Fitting a small helical binder to a Prunus transposable element protein

How does a small protein grip a surface that is both oily and charged? This site, on a transposable element protein from Prunus, posed that problem with aromatic and aliphatic side chains lying among lysines, arginines and a glutamate. Covering hydrophobic groups releases water and favors association, but covering a charge is costly unless it finds a partner.

The target sequence: MEQSGSKTSHAEKPEKLKGTDFKRRFLDFKMVDSKPVVKQVEDLQKIIHEILAEGMKINESFQVAFLIEKLPQNWKEFKSYLKHKRKEMSMEDLIIRLRIKEDN

The starting binder, a helical miniprotein of 71 residues: SEELRELLEEELEELVEEMIDVPDDNDDMNKLMETLFKWQESGGKDIEGVIEQIKQMIEEAKKAKAAKENQ

Structure prediction before any mutation:
């Protein structure tokens, strides 16, 4: 019985073949009001990490700004608060605030 | 040349910060991100071109914002 899924050197990326799959997924990513925000943020973070793994250089403050912009409409007021604080937060700080907000 | 490249990279970062702060919607942020993605896919070679593109995006976003506030 062959379980060959782990032989590839890390997740081999056919970047030449697809080019912008993770980047397009980021641009097209839209959060919906009907799902937990933290789960959707986790999905977006995975997309960001794949883009960084392709060799993109995106500093952390830009990542924070991009994630805040993607927050869904029913979080509009909290999104505005976060935008005023964006330069003061690491990505870890942002995620903690999102978890707290959602639990309340 | 390396010194000039570093100065241009600093300018690019400052312009990205400015562009992030100007728009009030996701469409402008997506345009910024797409511009940066395309630039880095090309190996980051035409830094002066991407700087010019972002400067134009900033000016367009400022005009659009001012027009909405004056209506």
């Amino acid at each position: 019985m062959e379980q060959s899924g782990s032989k590839t050197s890390h997740a081999e990326k056919p970047e030449k073949l697809k080019g912008t799959d993770f980047k397009r997924r980021f641009l097209d990513f839209k959060m919906v009001d009907s799902k937990p925000v933290v789960k959707q943020v986790e999905d977006l973070q995975k997309i960001i990490h794949e883009i960084l793994a392709e060799g993109m250089k995106i500093n952390e403050s830009f990542q924070v700004a991009f994630l805040i912009e993607k927050l869904p409409q029913n979080w509009k007021e909290f999104k505005s608060y976060l935008k005023h604080k964006r330069k003061e937060m690491s990505m870890e700080d942002l995620i903690i605030r999102l978890r707290i907000k959602e639990d309340n | 040349s390396e010194e000039l490249r570093e100065l241009l990279e600093e300018e690019l970062e400052e312009l990205v910060e400015e562009m992030i702060d100007v728009p009030d919607d996701n469409d402008d942020m997506n345009k910024l991100m797409e511009t940066l993605f395309k630039w880095q896919e090309s190996g980051g070679k035409d830094i002066e071109g991407v700087i010019e593109q972002i400067k134009q995006m900033i000016e367009e976003a400022k005009k659009a914002k001012a027009a909405k506030e004056n209506q």

Every structure and every effect on binding described here is a computational prediction, not an experimental measurement. At each step, a script made substitutions in the binder, and the result was compared with the running best.

We began with M33Y/F37L, both in the binder's second helix. M33 lay against the target's F26 and F66, while F37 touched its K23, F26, L27, I51 and M56. The variant was expected to be a much weaker binder. No reliable bound arrangement emerged, so there were no new contacts to inspect and no way to separate the two effects.

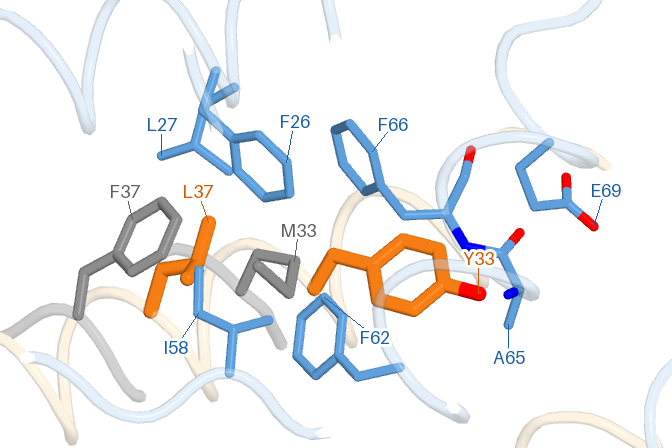
M33Y/F37L near the target's F26, L27, F62 and F66, with old side chains in gray, new ones in orange and target residues in blue. Each close-up shows one of several predicted models, with close polar atoms joined by dashes; some don't hold up in repeat predictions, and the text doesn't count them.

Next came E17A, in the first helix. The glutamate had hydrogen-bonded to the target's S61, rested on F62 and formed a salt bridge with R86. The calculation disfavored the change. Alanine made only a backbone hydrogen bond to R86, and the loss of a carboxylate beside that arginine was a likely cause.

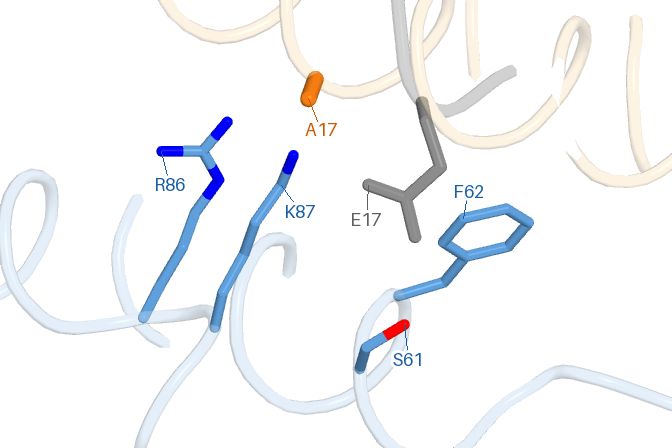
E17A with the target's S61, F62, R86 and K87.

P23V altered the loop between those helices, where the proline only grazed the target's K83. It came out ahead in the prediction and became the running best. Valine leaned on the target's E69 and made a backbone hydrogen bond to K83, while the binder's N26 gained contact with the target's K70, and its M29 with the target's A65. Removing the proline ring may have let the loop settle closer.

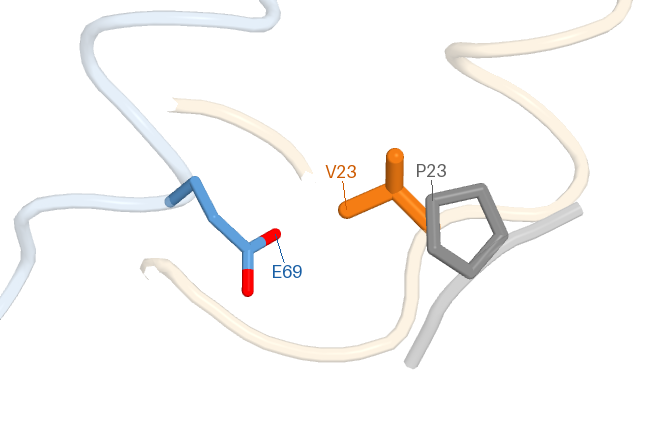
P23V beside the target's E69.

I20F replaced a first-helix isoleucine that nestled against the target's F62, A65 and R86. This was expected to hurt binding. Phenylalanine touched the same residues, and the binder's E17 even gained a backbone hydrogen bond to R86. The contacts did not explain the result, though a rigid ring may have fitted the space poorly.

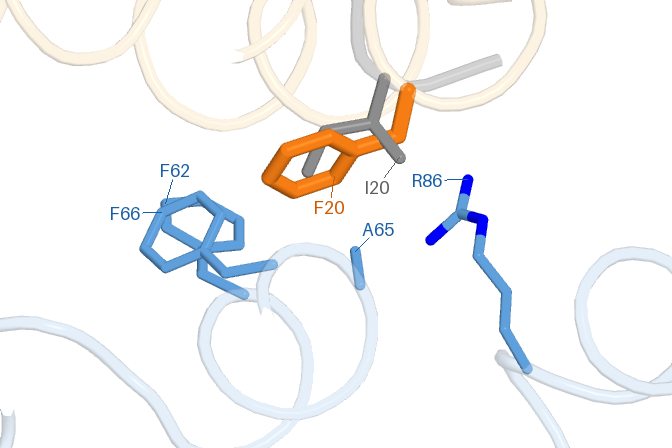
I20F among the target's F62, A65, F66 and R86.

The following step combined D25N/M33A. In the loop, D25 made a backbone hydrogen bond to the target's E69, and M33 still lay on the target's F26 and F66. The calculation favored the pair, and both joined P23V in the running best. Asparagine kept the backbone bond, alanine touched the target's F62, and the binder's F37 reached the target's I58, although binder residues V16 and V23 lost some packing. Removing a negative charge near E69 could have helped, as could a closer approach of the helix, but neither substitution was tested alone.

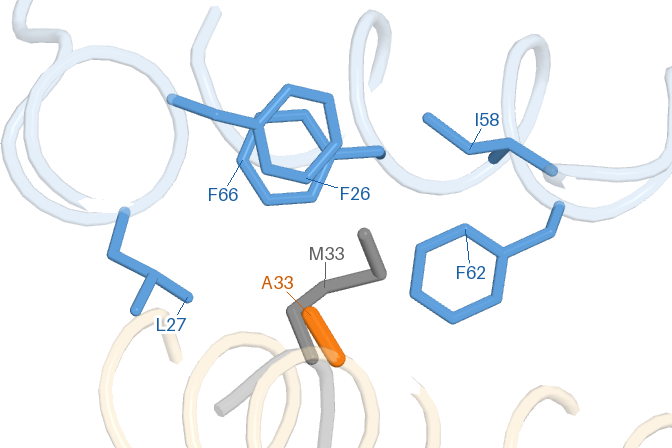
M33A with the target's F26, L27, I58, F62 and F66.

L7E changed a first-helix leucine that had no lasting contact with the target. Predicted binding was essentially unchanged, and the leucine stayed. Glutamate found no partner either, as one might expect away from the interface.

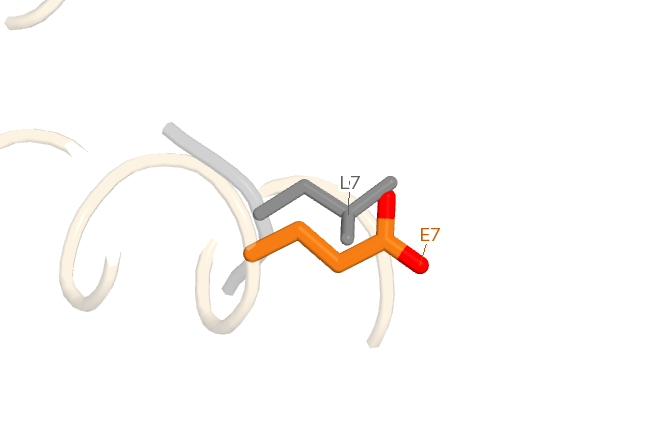
L7E, with no target residue close enough to be drawn.

Then came L32M/Q40R, in the second helix. L32 touched the target's F62, while Q40 lay along its M56 and K57 and hydrogen-bonded to the K57 backbone. The pair came out far behind in the prediction. Both new residues kept the packing partners, but arginine lacked the hydrogen bond, and the binder's F37 lost the target's I51. The missing bond and a positive charge beside a lysine were plausible causes, though the methionine could also have contributed.

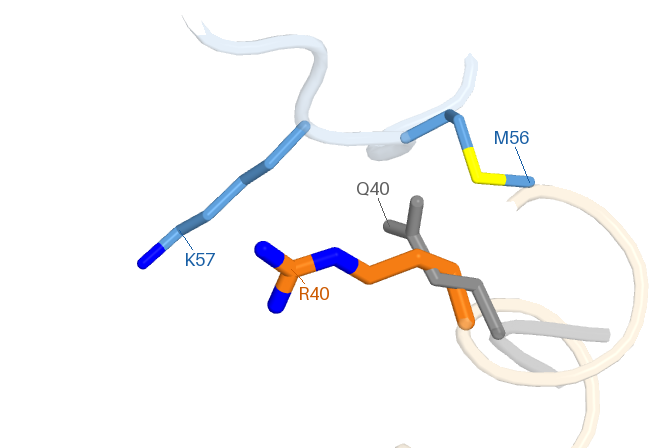
Q40R against the target's M56 and K57.

D24F/Q40D changed that same glutamine along with a loop aspartate that only brushed the target's E69 and K83. It was expected to hurt considerably. Phenylalanine settled on K83, and the new aspartate touched the target's M56 and formed a salt bridge with its K23. However, the K57 backbone bond was gone, and the binder's F37 lost the target's I58. Both variants at position 40 thus lacked the same bond, which suggested that it mattered, although each carried another substitution.

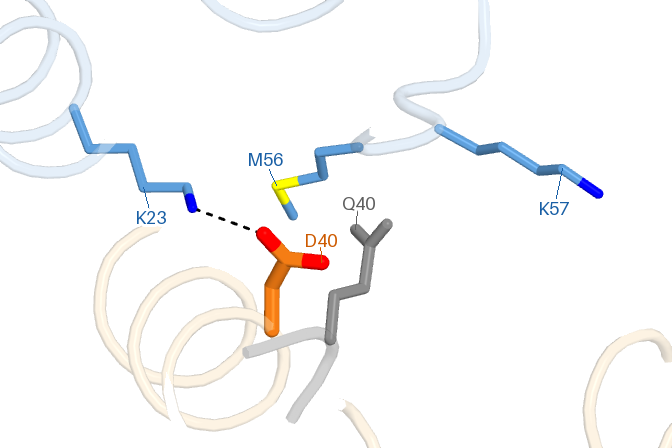
Q40D with the target's K23, M56 and K57.

With D21Y we returned to the first helix, where the aspartate formed salt bridges with the target's R86 and K87. The variant was expected to be a weaker binder. Tyrosine hardly reached R86, and the binder's E17 lost its backbone bond to that arginine. A neutral ring was apparently a poor replacement for an acid facing two positive charges.

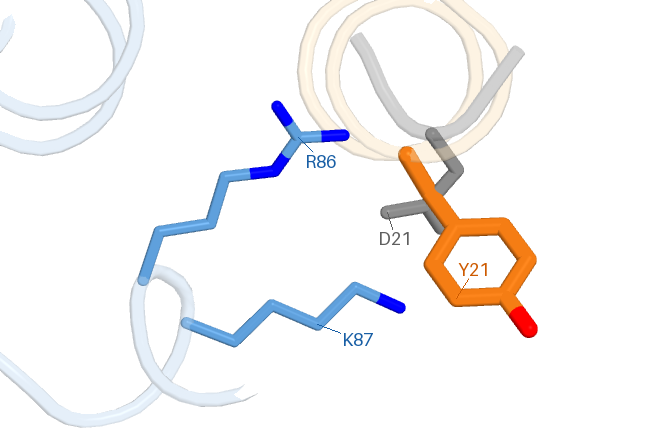
D21Y near the target's R86 and K87.

F37L was then tried alone. By now the phenylalanine touched the target's K23, F26, L27, I51, M56 and I58. The calculation showed no real preference, so F37 was retained. Leucine kept K23, F26 and I58, and the binder's A33 gained the target's F66, so a smaller hydrophobic group seemed sufficient. This cast suspicion on the tyrosine in M33Y/F37L, though the surrounding binder had since changed.

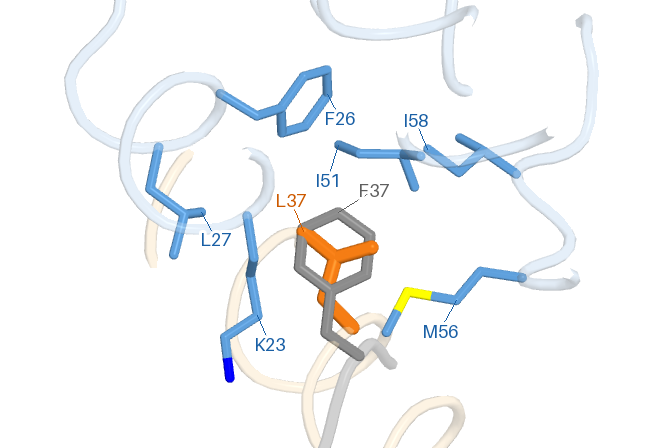
F37L among the target's K23, F26, L27, I51, M56 and I58.

E17D shortened the acid that hydrogen-bonded to the target's S61 and held R86 through both a salt bridge and a backbone bond. It came out about level in the prediction and was not kept. Aspartate gave up S61 but retained R86 and added a salt bridge to the target's K87. Taken with E17A, this suggested that charge mattered more here than length.

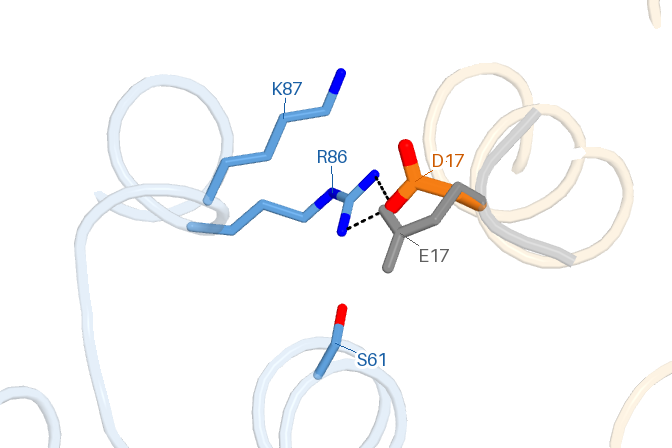
E17D with the target's S61, R86 and K87.

E17D/F37S changed that acid again, together with the phenylalanine lying across the target's hydrophobic patch around F26, I51 and I58. The calculation strongly disfavored it. Aspartate behaved as before, but serine touched only the target's K23, and the binder's N30 lost its packing on the target's L27. Since E17D alone had been neutral, serine was the likely cause, presumably because it left the patch poorly covered.

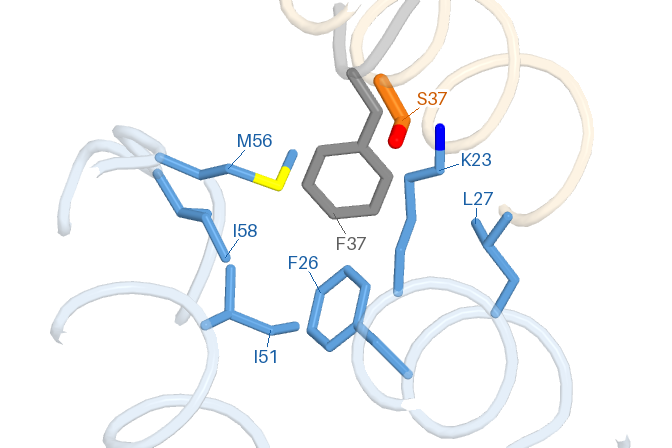
F37S facing the target's K23, F26, L27, I51, M56 and I58.

In I20Y/E34Y, the old isoleucine touched the target's F62, A65 and R86, and the second-helix glutamate rested on its L27. This pair came out behind in the prediction. The tyrosines kept those partners, and Y20 added the target's S61, but the binder's E17 and N26 lost backbone bonds and its M29 lost the target's F62. As with I20F, a ring at position 20 may have been too bulky, although E34Y could have shared the blame.

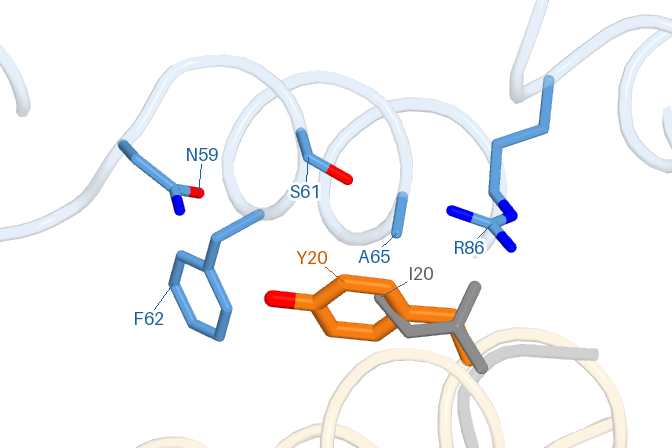
I20Y with the target's N59, S61, F62, A65 and R86.

A61V lay in the binder's third helix, where alanine made no persistent contact with the target. It was expected neither to help nor to hurt, and was left behind. Valine likewise stayed clear of the interface.

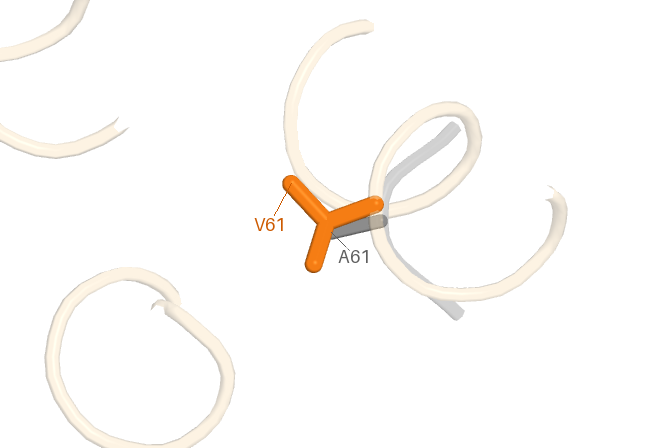
A61V, with no target residue near enough to appear.

I20E/N30M again replaced the isoleucine beside the target's F62, A65 and R86, along with a second-helix asparagine that lay on the target's L27 and hydrogen-bonded to its backbone and to K70. Weaker binding was expected. Glutamate bonded to the F62 backbone and formed a salt bridge with R86, but the binder's E17 lost its own bridge to R86 and its bond to the target's S61. Methionine kept only the L27 packing. Either competition between the acids or the loss of asparagine's hydrogen bonds could have been responsible.

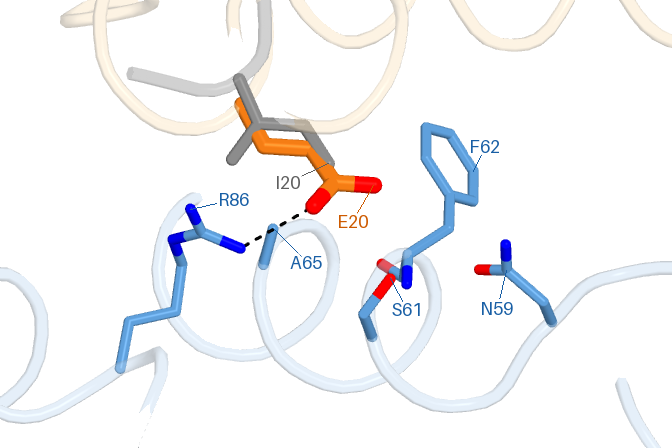
I20E with the target's N59, S61, F62, A65 and R86.

I20L exchanged that isoleucine, still against the target's F62, A65 and R86, for its isomer. The change was expected to help, and it entered the running best. Leucine had the same partners, and the binder's E17 lost its backbone bond to R86, so the contacts offered no explanation. Leucine's branch point may have fitted better, and it generally suits helices better than isoleucine does.

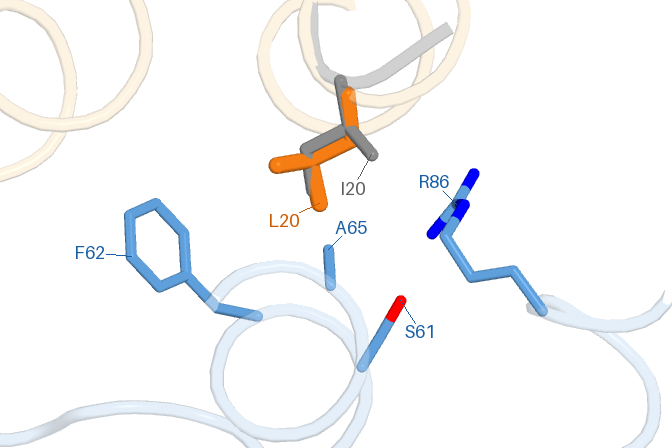
I20L against the target's S61, F62, A65 and R86.

E41D shortened a second-helix glutamate that lay along the target's K23 and formed a salt bridge with it. The prediction hardly moved, and glutamate stayed. Aspartate preserved the bridge and touched the target's M56, which the binder's F37 lost. Either acid seemed able to serve this lysine.

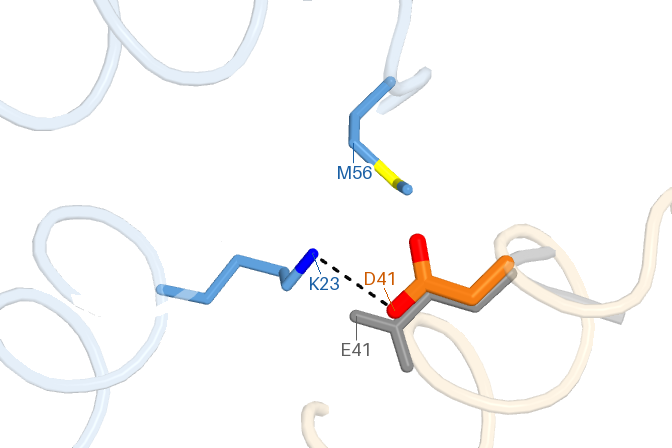
E41D beside the target's K23 and M56.

F37Y added a hydroxyl to the ring that touched the target's K23, F26, L27, I51, M56 and I58. The variant was expected to bind about as well and was not adopted. Tyrosine shifted to the target's K18, G19 and F22, keeping M56 and hydrogen-bonding to the K18 and G19 backbones, while the binder's E41 lost its salt bridge to the target's K23. The gains may simply have offset the losses.

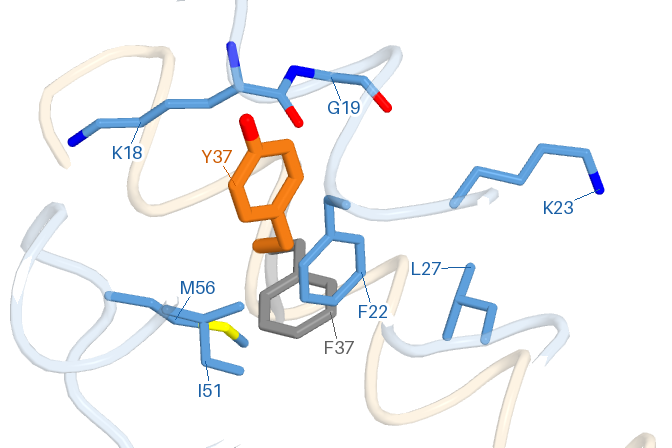
F37Y with the target's K18, G19, F22, K23 and M56.

The best design overall carried I20L/P23V/D25N/M33A. It was expected to be a much stronger binder than the start, and its interface was modelled with confidence.

Its sequence: SEELRELLEEELEELVEEMLDVVDNNDDMNKLAETLFKWQESGGKDIEGVIEQIKQMIEEAKKAKAAKENQ

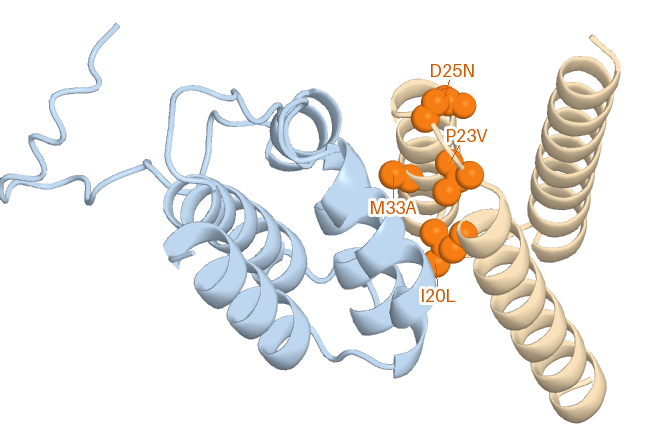
The whole final complex, with the target in pale blue, the binder in pale orange and side chains that differ from the start as orange spheres.

What, then, did this target want? The predictions favored hydrophobic cover flanked by matched polar groups. Binder position 20, against the target's F62 and A65, did best with leucine. Position 37 needed a sizeable side chain, with phenylalanine, leucine and tyrosine about equal. Acids were favored at 17 and 21, facing the target's R86 and K87, and either acid served at 41, opposite its K23.

The calculation also preferred valine to proline at binder position 23, and asparagine at 25 together with alanine at 33. Less certainly, since they were changed only in pairs, the binder's N30 and Q40 seemed worth keeping for their hydrogen bonds to the target's backbone. The predictions argued against aromatic rings at 20, serine at 37 and removing the acids at 17 or 21, and more tentatively against tyrosine at 33 or a charge at 40.